Researcher: The target is a head decoration protein, and the site spans several strands and neighbouring loops.

Target sequence: MKMFEQIGEFTPDSLITSEDFSILKEGIGLKAGQGVLKRGSLIVKSEKAGYLAGTADIEGKIFGILTDDTDTGADAAGDNIPAVCYQTGNFNRAAVIVAEGATVDTYEDDMKAVSLFLRNVQKYE

Starting minibinder: GVIVNILVQDPNGKQKFAQFDIPPPFPNPDIDLDITIIIIITDGGVIIRVKAHQIGFKPTPSPKAVEKAIKQALKEAEKIAEKLIKELEQ

Here is the predicted structure of the unmutated complex.
Amino acid sequence: MKMFEQIGEFTPDSLITSEDFSILKEGIGLKAGQGVLKRGSLIVKSEKAGYLAGTADIEGKIFGILTDDTDTGADAAGDNIPAVCYQTGNFNRAAVIVAEGATVDTYEDDMKAVSLFLRNVQKYE
Amino acid sequence: GVIVNILVQDPNGKQKFAQFDIPPPFPNPDIDLDITIIIIITDGGVIIRVKAHQIGFKPTPSPKAVEKAIKQALKEAEKIAEKLIKELEQ
Repeated sequence: MKMFEQIGEFTPDSLITSEDFSILKEGIGLKAGQGVLKRGSLIVKSEKAGYLAGTADIEGKIFGILTDDTDTGADAAGDNIPAVCYQTGNFNRAAVIVAEGATVDTYEDDMKAVSLFLRNVQKYE
Repeated sequence: GVIVNILVQDPNGKQKFAQFDIPPPFPNPDIDLDITIIIIITDGGVIIRVKAHQIGFKPTPSPKAVEKAIKQALKEAEKIAEKLIKELEQ
């Protein structure tokens, strides 16, 4: 049986701040059991699997920023979940997501080294 | 423009990725869409997931425009997906 998932309601977001240079993308397998990882999650790669940056006991290299919400489920014994990440680009610092207890600023130098650039975008209130 | 990303994964978790552009299937030249097609090959069949996002701060495309772009992307992706599947069968 073949399933076709419907696209959710499309709204603009603030993750990508500019297209000053080419935005490259690549696939990864996300480790199962991380729940729903949101668009904008910073992903590190460890032992051929993708993890939310800041996950306890995971020492991985910056891979990219997740392009789409991805449900990895609750069961860590499951297969890796395919997803696509941005490999380069200019990103809103406030929209990049890391694990609870971590901060995105910790990763900024490593991100810059692989051409993931954090930018400040001011919101009006 | 419309950028289409195709990720194919086999039952062993091996992946192939490809990217291509399509002309917008409508007359609005300012729509920049990033469409991602994830094709998961399982022992029980094939699962296809499609997502679309606006790139940057450009005007928001209408839902109808997004639907047209997705339909065109899927049509153009068919041959590329078959090629990627064959490459995975190595």

Modeller: All structures and binding effects here are computed, not measured. Each trial is compared with the parent sequence, the best design so far, and only changes that improve on it carry forward.

Researcher: Binder Ala52 grazes target Ile7 and Phe10, while His53 rests on Arg39 and hydrogen-bonds to Thr67 and Asp68. Does Ala52Phe + His53Glu make a better or worse binder?

Modeller: A worse one, as predicted. Phe52 meets target Gly8, Glu9 and Phe10, and Glu53 forms salt bridges with Lys25 and Arg39. These may not repay losing histidine's hydrogen bonds and binder Asn5's bond to Lys25.

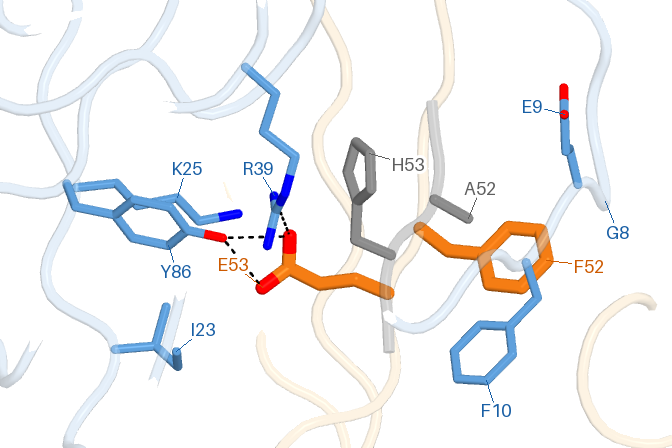
His53Glu + Ala52Phe is shown near target Phe10, Lys25 and Arg39, with old side chains gray, new ones orange and target residues blue. Here and below, any dashes link polar atoms that lie close in one sampled model; the description keeps to bonds found in a majority of the models.

Researcher: Binder Leu7 lies against target Gly27, Pro82, Ala83 and Val84, His53 against Arg39, and Thr60 against Phe10 and Pro12. How does Leu7Phe + His53Ile + Thr60Ile affect binding strength?

Modeller: Predicted strength drops sharply. No reliable pose emerges, so contacts cannot explain why.

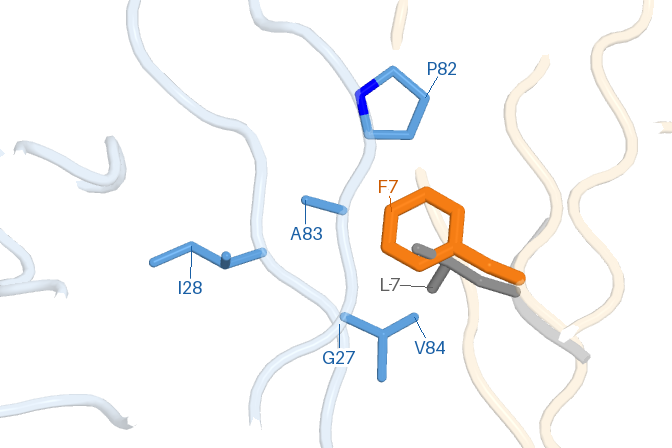
Leu7Phe is shown with target Gly27, Pro82, Ala83 and Val84.

Researcher: Binder Ile3 brushes target Lys25, and loop residue Pro61 touches Phe10. Is Ile3Trp + Pro61Tyr an improvement?

Modeller: No, predicted binding is comparable, so the parent sequence stays. Trp3 only skims the target and Tyr61 finds no lasting contact, suggesting neither position contributes much.

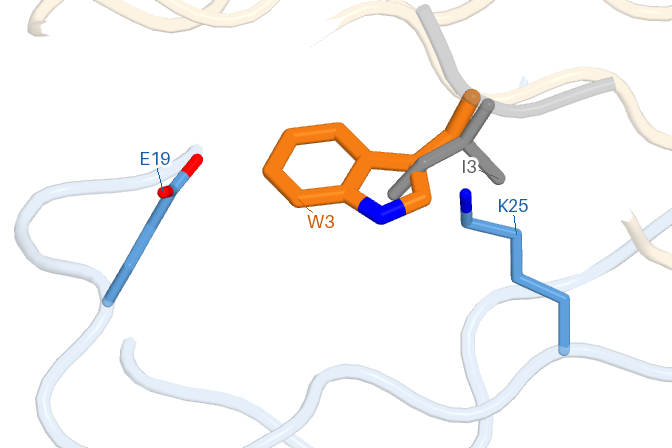
Ile3Trp is shown with target Glu19 and Lys25.

Researcher: Binder Val50 touches target Phe4, and loop residue Gly56 grazes Asp13, Ile16 and Glu19. Is binding stronger or weaker with Val50Ser + Gly56Tyr?

Modeller: Weaker, by prediction. Ser50 hydrogen-bonds to target Gly8's backbone and Tyr56 to Glu19. Losing the Phe4 packing and binder Lys58's salt bridge to Glu19 may outweigh both.

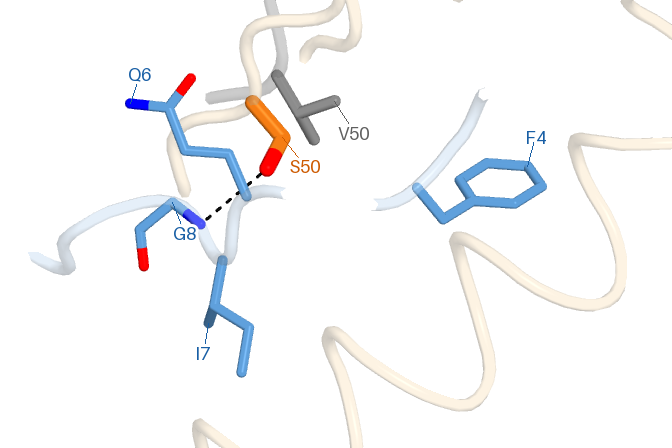
Val50Ser is shown with target Phe4, Gln6, Ile7 and Gly8.

Researcher: Binder Gln15 hydrogen-bonds to target Ile28's backbone, and Ile55 leans on Glu19. What happens with Gln15Tyr + Ile55Thr?

Modeller: Binding is expected to deteriorate. Tyr15 bonds to target Gly27's backbone instead, and Thr55 hardly reaches Glu19. Binder helix contacts with target Phe4 and Ile7 also disappear, so reduced packing may be responsible.

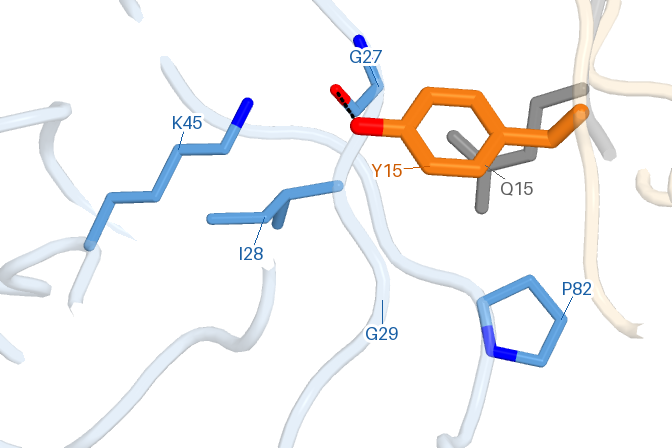
Gln15Tyr is shown with target Gly27 and Ile28.

Researcher: Binder Gln19 brushes target Lys25, while Asp32 and Ile55 sit by target Glu19. Does Gln19Glu + Asp32Glu + Ile55Leu give a better or worse binder?

Modeller: A better one in the predictions, and it becomes the parent sequence. The binder's new Glu19 forms a salt bridge with target Lys25, Glu32 remains near a like charge, and Leu55 keeps isoleucine's contact. The added charge pairing plausibly helps, though no change is tested alone.

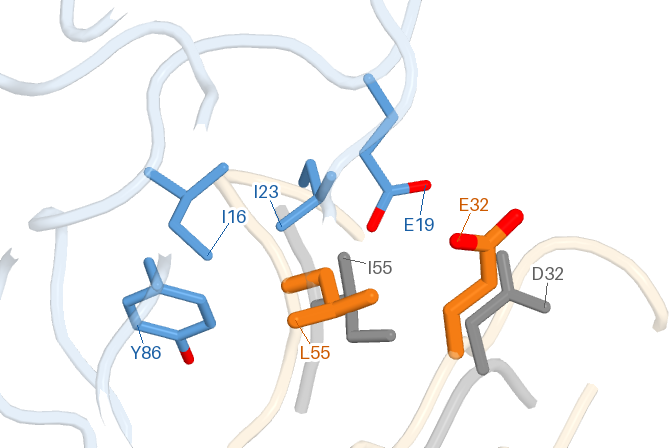
Ile55Leu + Asp32Glu is shown with target Ile16, Glu19, Ile23 and Tyr86.

Researcher: Binder Gln15 contacts target Gly27 and Ile28, and Asp34, on the third strand, pairs with Lys25. What is the impact of Gln15Leu + Asp34Glu?

Modeller: Predicted binding strength increases greatly, and both carry forward. Leu15 gives up a hydrogen bond but stays against hydrophobic target Ile28. Glu34 bridges Lys25 and Arg39 and hydrogen-bonds to Tyr86. Glutamate's longer reach and leucine's nonpolar fit could both contribute.

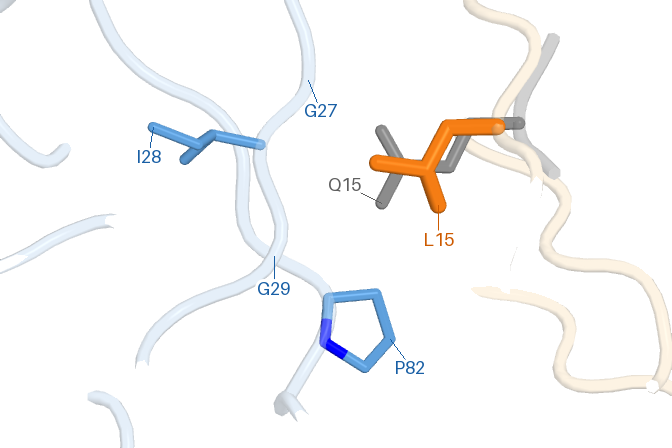
Gln15Leu is shown with target Gly27, Ile28, Gly29 and Pro82.

Researcher: Binder Ile3 grazes target Lys25, while Lys51 touches Asp68 and bonds to Asp69's backbone. Does Ile3Thr + Lys51Leu improve binding?

Modeller: Yes, improvement is predicted, and both join the parent sequence. Thr3 remains peripheral and Leu51 rests on target Asp68. Binder Glu32 no longer sits close to target Glu19, perhaps easing repulsion, but the contacts offer no clear explanation.

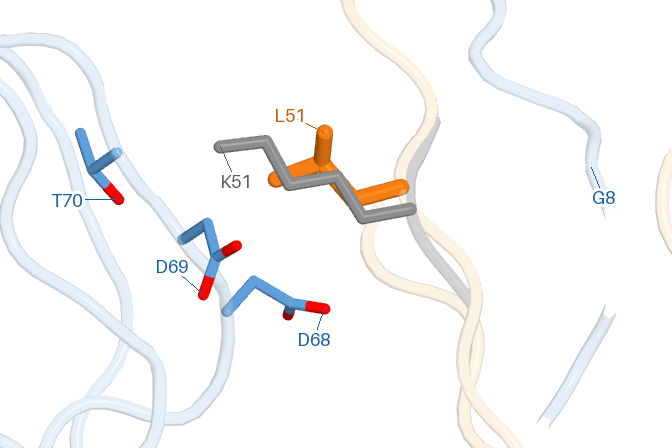
Lys51Leu is shown with target Asp68 and Asp69.

Researcher: Binder Phe17 covers target Lys25, Glu26 and Val84, Ile48 makes backbone hydrogen bonds with Lys2 and Phe4, and Leu74 brushes Met3. Is Phe17Lys + Ile48Met + Leu74Trp stronger or weaker?

Modeller: Much weaker, as computed, with no dependable pose. Replacing an aromatic ring with a positive charge beside target Lys25 is one possible cause.

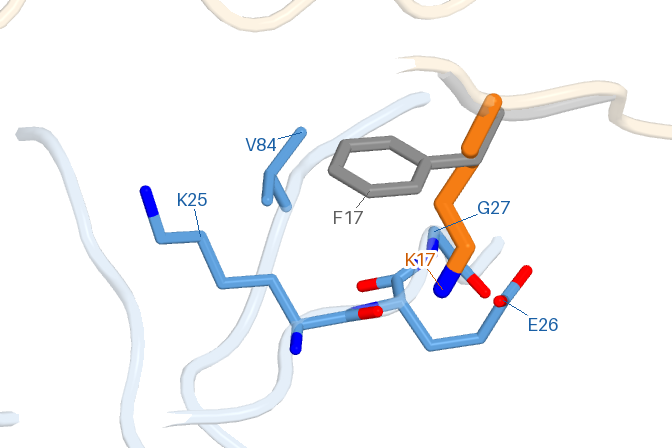
Phe17Lys is overlaid on the earlier design's pose near target Lys25, Glu26 and Val84.

Researcher: Binder Ile40 touches target Pro82, and Gly56 shares a backbone hydrogen bond with Asp13. What follows from Ile40Tyr + Gly56Tyr?

Modeller: Modelled binding deteriorates greatly. Both contacts persist and Tyr56 adds packing against target Ile16 and Glu19, but binder Glu34 loses its bridge to Arg39. The bulky rings may shift the interface.

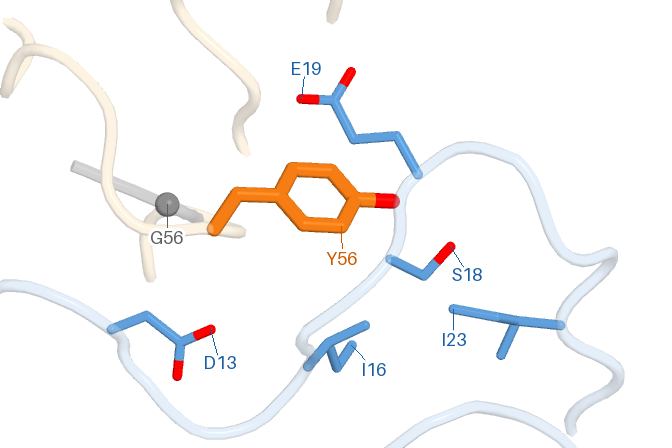
Gly56Tyr is shown with target Asp13, Ile16 and Glu19.

Researcher: Binder Leu7 occupies the patch around target Pro82 and Val84, and Ile48 pairs with the target's first strand. Is Leu7Tyr + Ile48Pro better or worse?

Modeller: Far worse, by prediction, and the binder cannot be placed with confidence. Proline lacks the backbone hydrogen needed for strand pairing, and tyrosine may crowd the patch.

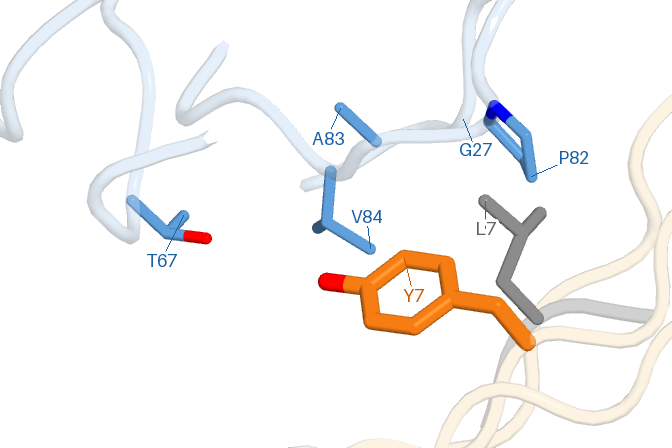
Leu7Tyr is overlaid on the earlier design's pose near target Gly27, Pro82 and Val84.

Researcher: Binder Gln9, like Leu7, touches target Pro82. What does Leu7Glu + Gln9Met do to binding strength?

Modeller: Computed strength falls steeply. Met9 still meets target Pro82, but Glu7 retains only Val84. A charge probably suits this nonpolar patch poorly.

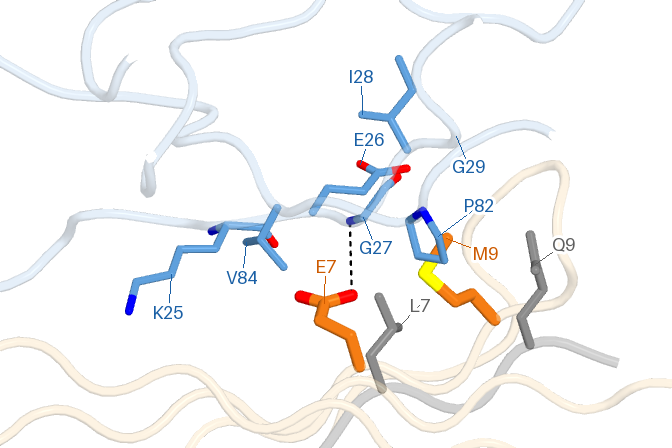
Leu7Glu + Gln9Met is shown near target Gly27, Pro82 and Val84, with the old binder overlaid on the new pose.

Researcher: Binder Leu7 covers that same patch, and Ile48's side chain lies against target Met1 and Met3. Is Leu7Ser + Ile48Leu an improvement?

Modeller: No, a large predicted regression. Ser7 only skims target Gly27 and Val84, and Leu48 loses the close packing and backbone bonds. Serine may be too small, and leucine may support the strand less well than isoleucine.

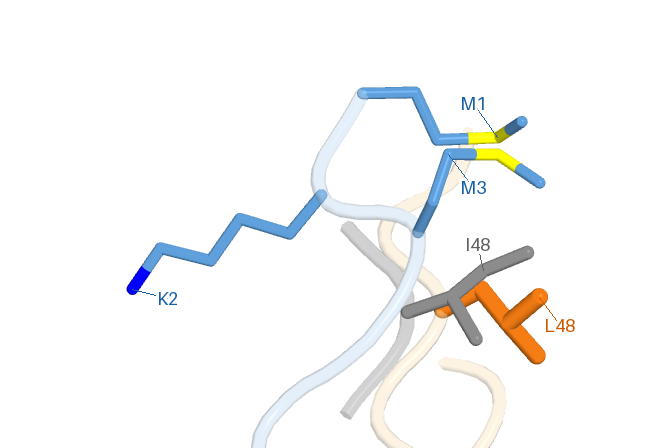
Ile48Leu is shown with target Met1, Lys2 and Met3.

Researcher: Binder Val46 and Gly56 make backbone bonds with target Lys2 and Asp13, respectively. Stronger or weaker with Val46Phe + Gly56Asp?

Modeller: Weaker, the predictions say. Both bonds vanish, leaving glancing contacts, and binder Glu34 loses its bridge to target Arg39. The strand may prefer valine, and the loop may need glycine's flexibility.

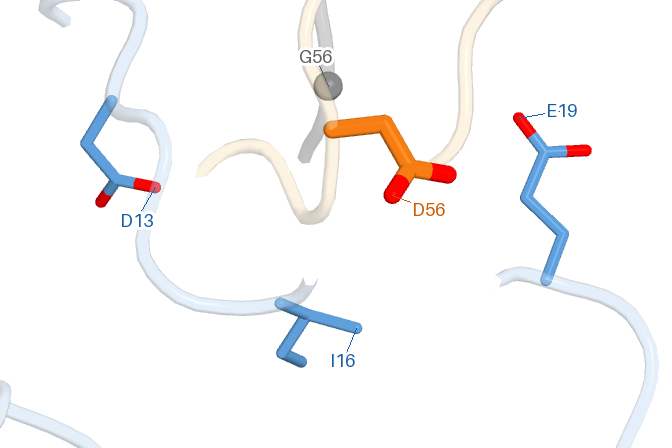
Gly56Asp is shown with target Asp13, Ile16 and Glu19.

Researcher: Binder Thr36 hydrogen-bonds to target Asp68 and touches Val84, while Val50 pairs with Phe4's backbone. What happens with Thr36Ile + Val50Ile?

Modeller: Binding is expected to decline. Ile36 meets target Thr67 and Val84 but has no hydroxyl for Asp68. Ile50 bonds to target Ile7 instead of Phe4, suggesting altered strand pairing.

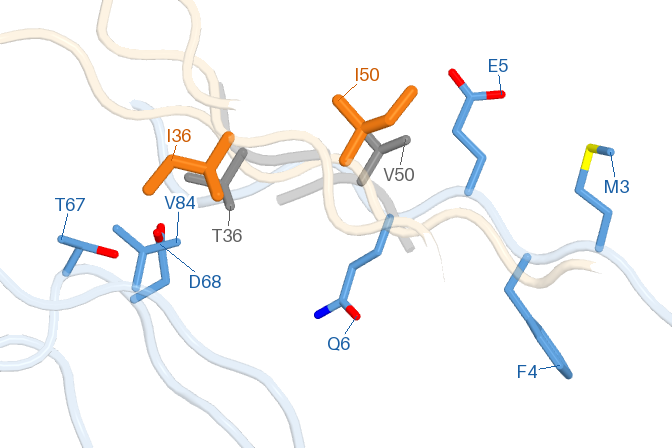
Val50Ile + Thr36Ile is shown with target Phe4, Thr67, Asp68 and Val84.

Researcher: Binder Phe17 lies over target Lys25, Glu26 and Val84, and Leu55 grazes Asp13, Ile16, Arg39 and Tyr86. Does Phe17Tyr + Leu55Tyr make a better or worse binder?

Modeller: A much worse one, as modelled. Tyr17 keeps the same partners and Tyr55 settles against target Ile16. Binder His53 loses a hydrogen bond to Arg39 and Glu32 again approaches target Glu19, though these shifts hardly explain so large a drop.

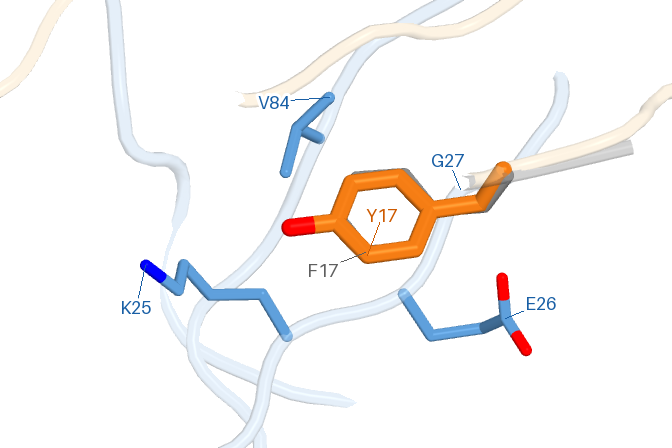
Phe17Tyr is shown with target Lys25, Glu26 and Val84.

Researcher: Which design is best overall?

Modeller: The one carrying Ile3Thr + Gln15Leu + Gln19Glu + Asp32Glu + Asp34Glu + Lys51Leu + Ile55Leu. It is predicted to bind far better than the start, with a confidently modelled interface.

Final sequence: GVTVNILVQDPNGKLKFAEFDIPPPFPNPDIELEITIIIIITDGGVIIRVLAHQLGFKPTPSPKAVEKAIKQALKEAEKIAEKLIKELEQ

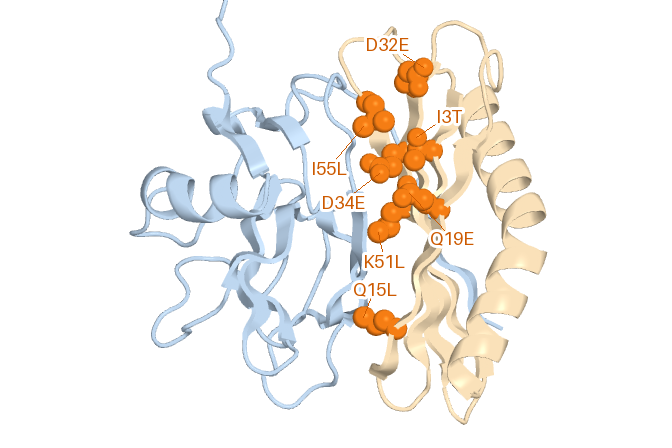
The final complex shows the target in pale blue and the binder in pale orange, with side chains that differ from the start as orange spheres.

Researcher: What does this target want from a binder?

Modeller: The predictions favor nonpolar binder residues on the target's Ile28, Pro82 and Val84 surface: Leu7, Leu15, Phe17, Ile38 and Ile40. Beside it, they favor glutamates at binder positions 19 and 34, facing target Lys25 and, for Glu34, Arg39 and Tyr86, with binder Thr36 and His53 hydrogen-bonding to Asp68. Binder Val46, Ile48 and Val50 pair with the target's first strand, while Gly56 bonds to its loop at Asp13.

Because changes came in groups, individual effects remain inferences. Still, the predictions argue against aromatic, charged or small polar replacements for binder Leu7, lysine or tyrosine at position 17, larger residues at 56, and anything that disturbs the strand pairing or the hydrogen bonds to target Asp68.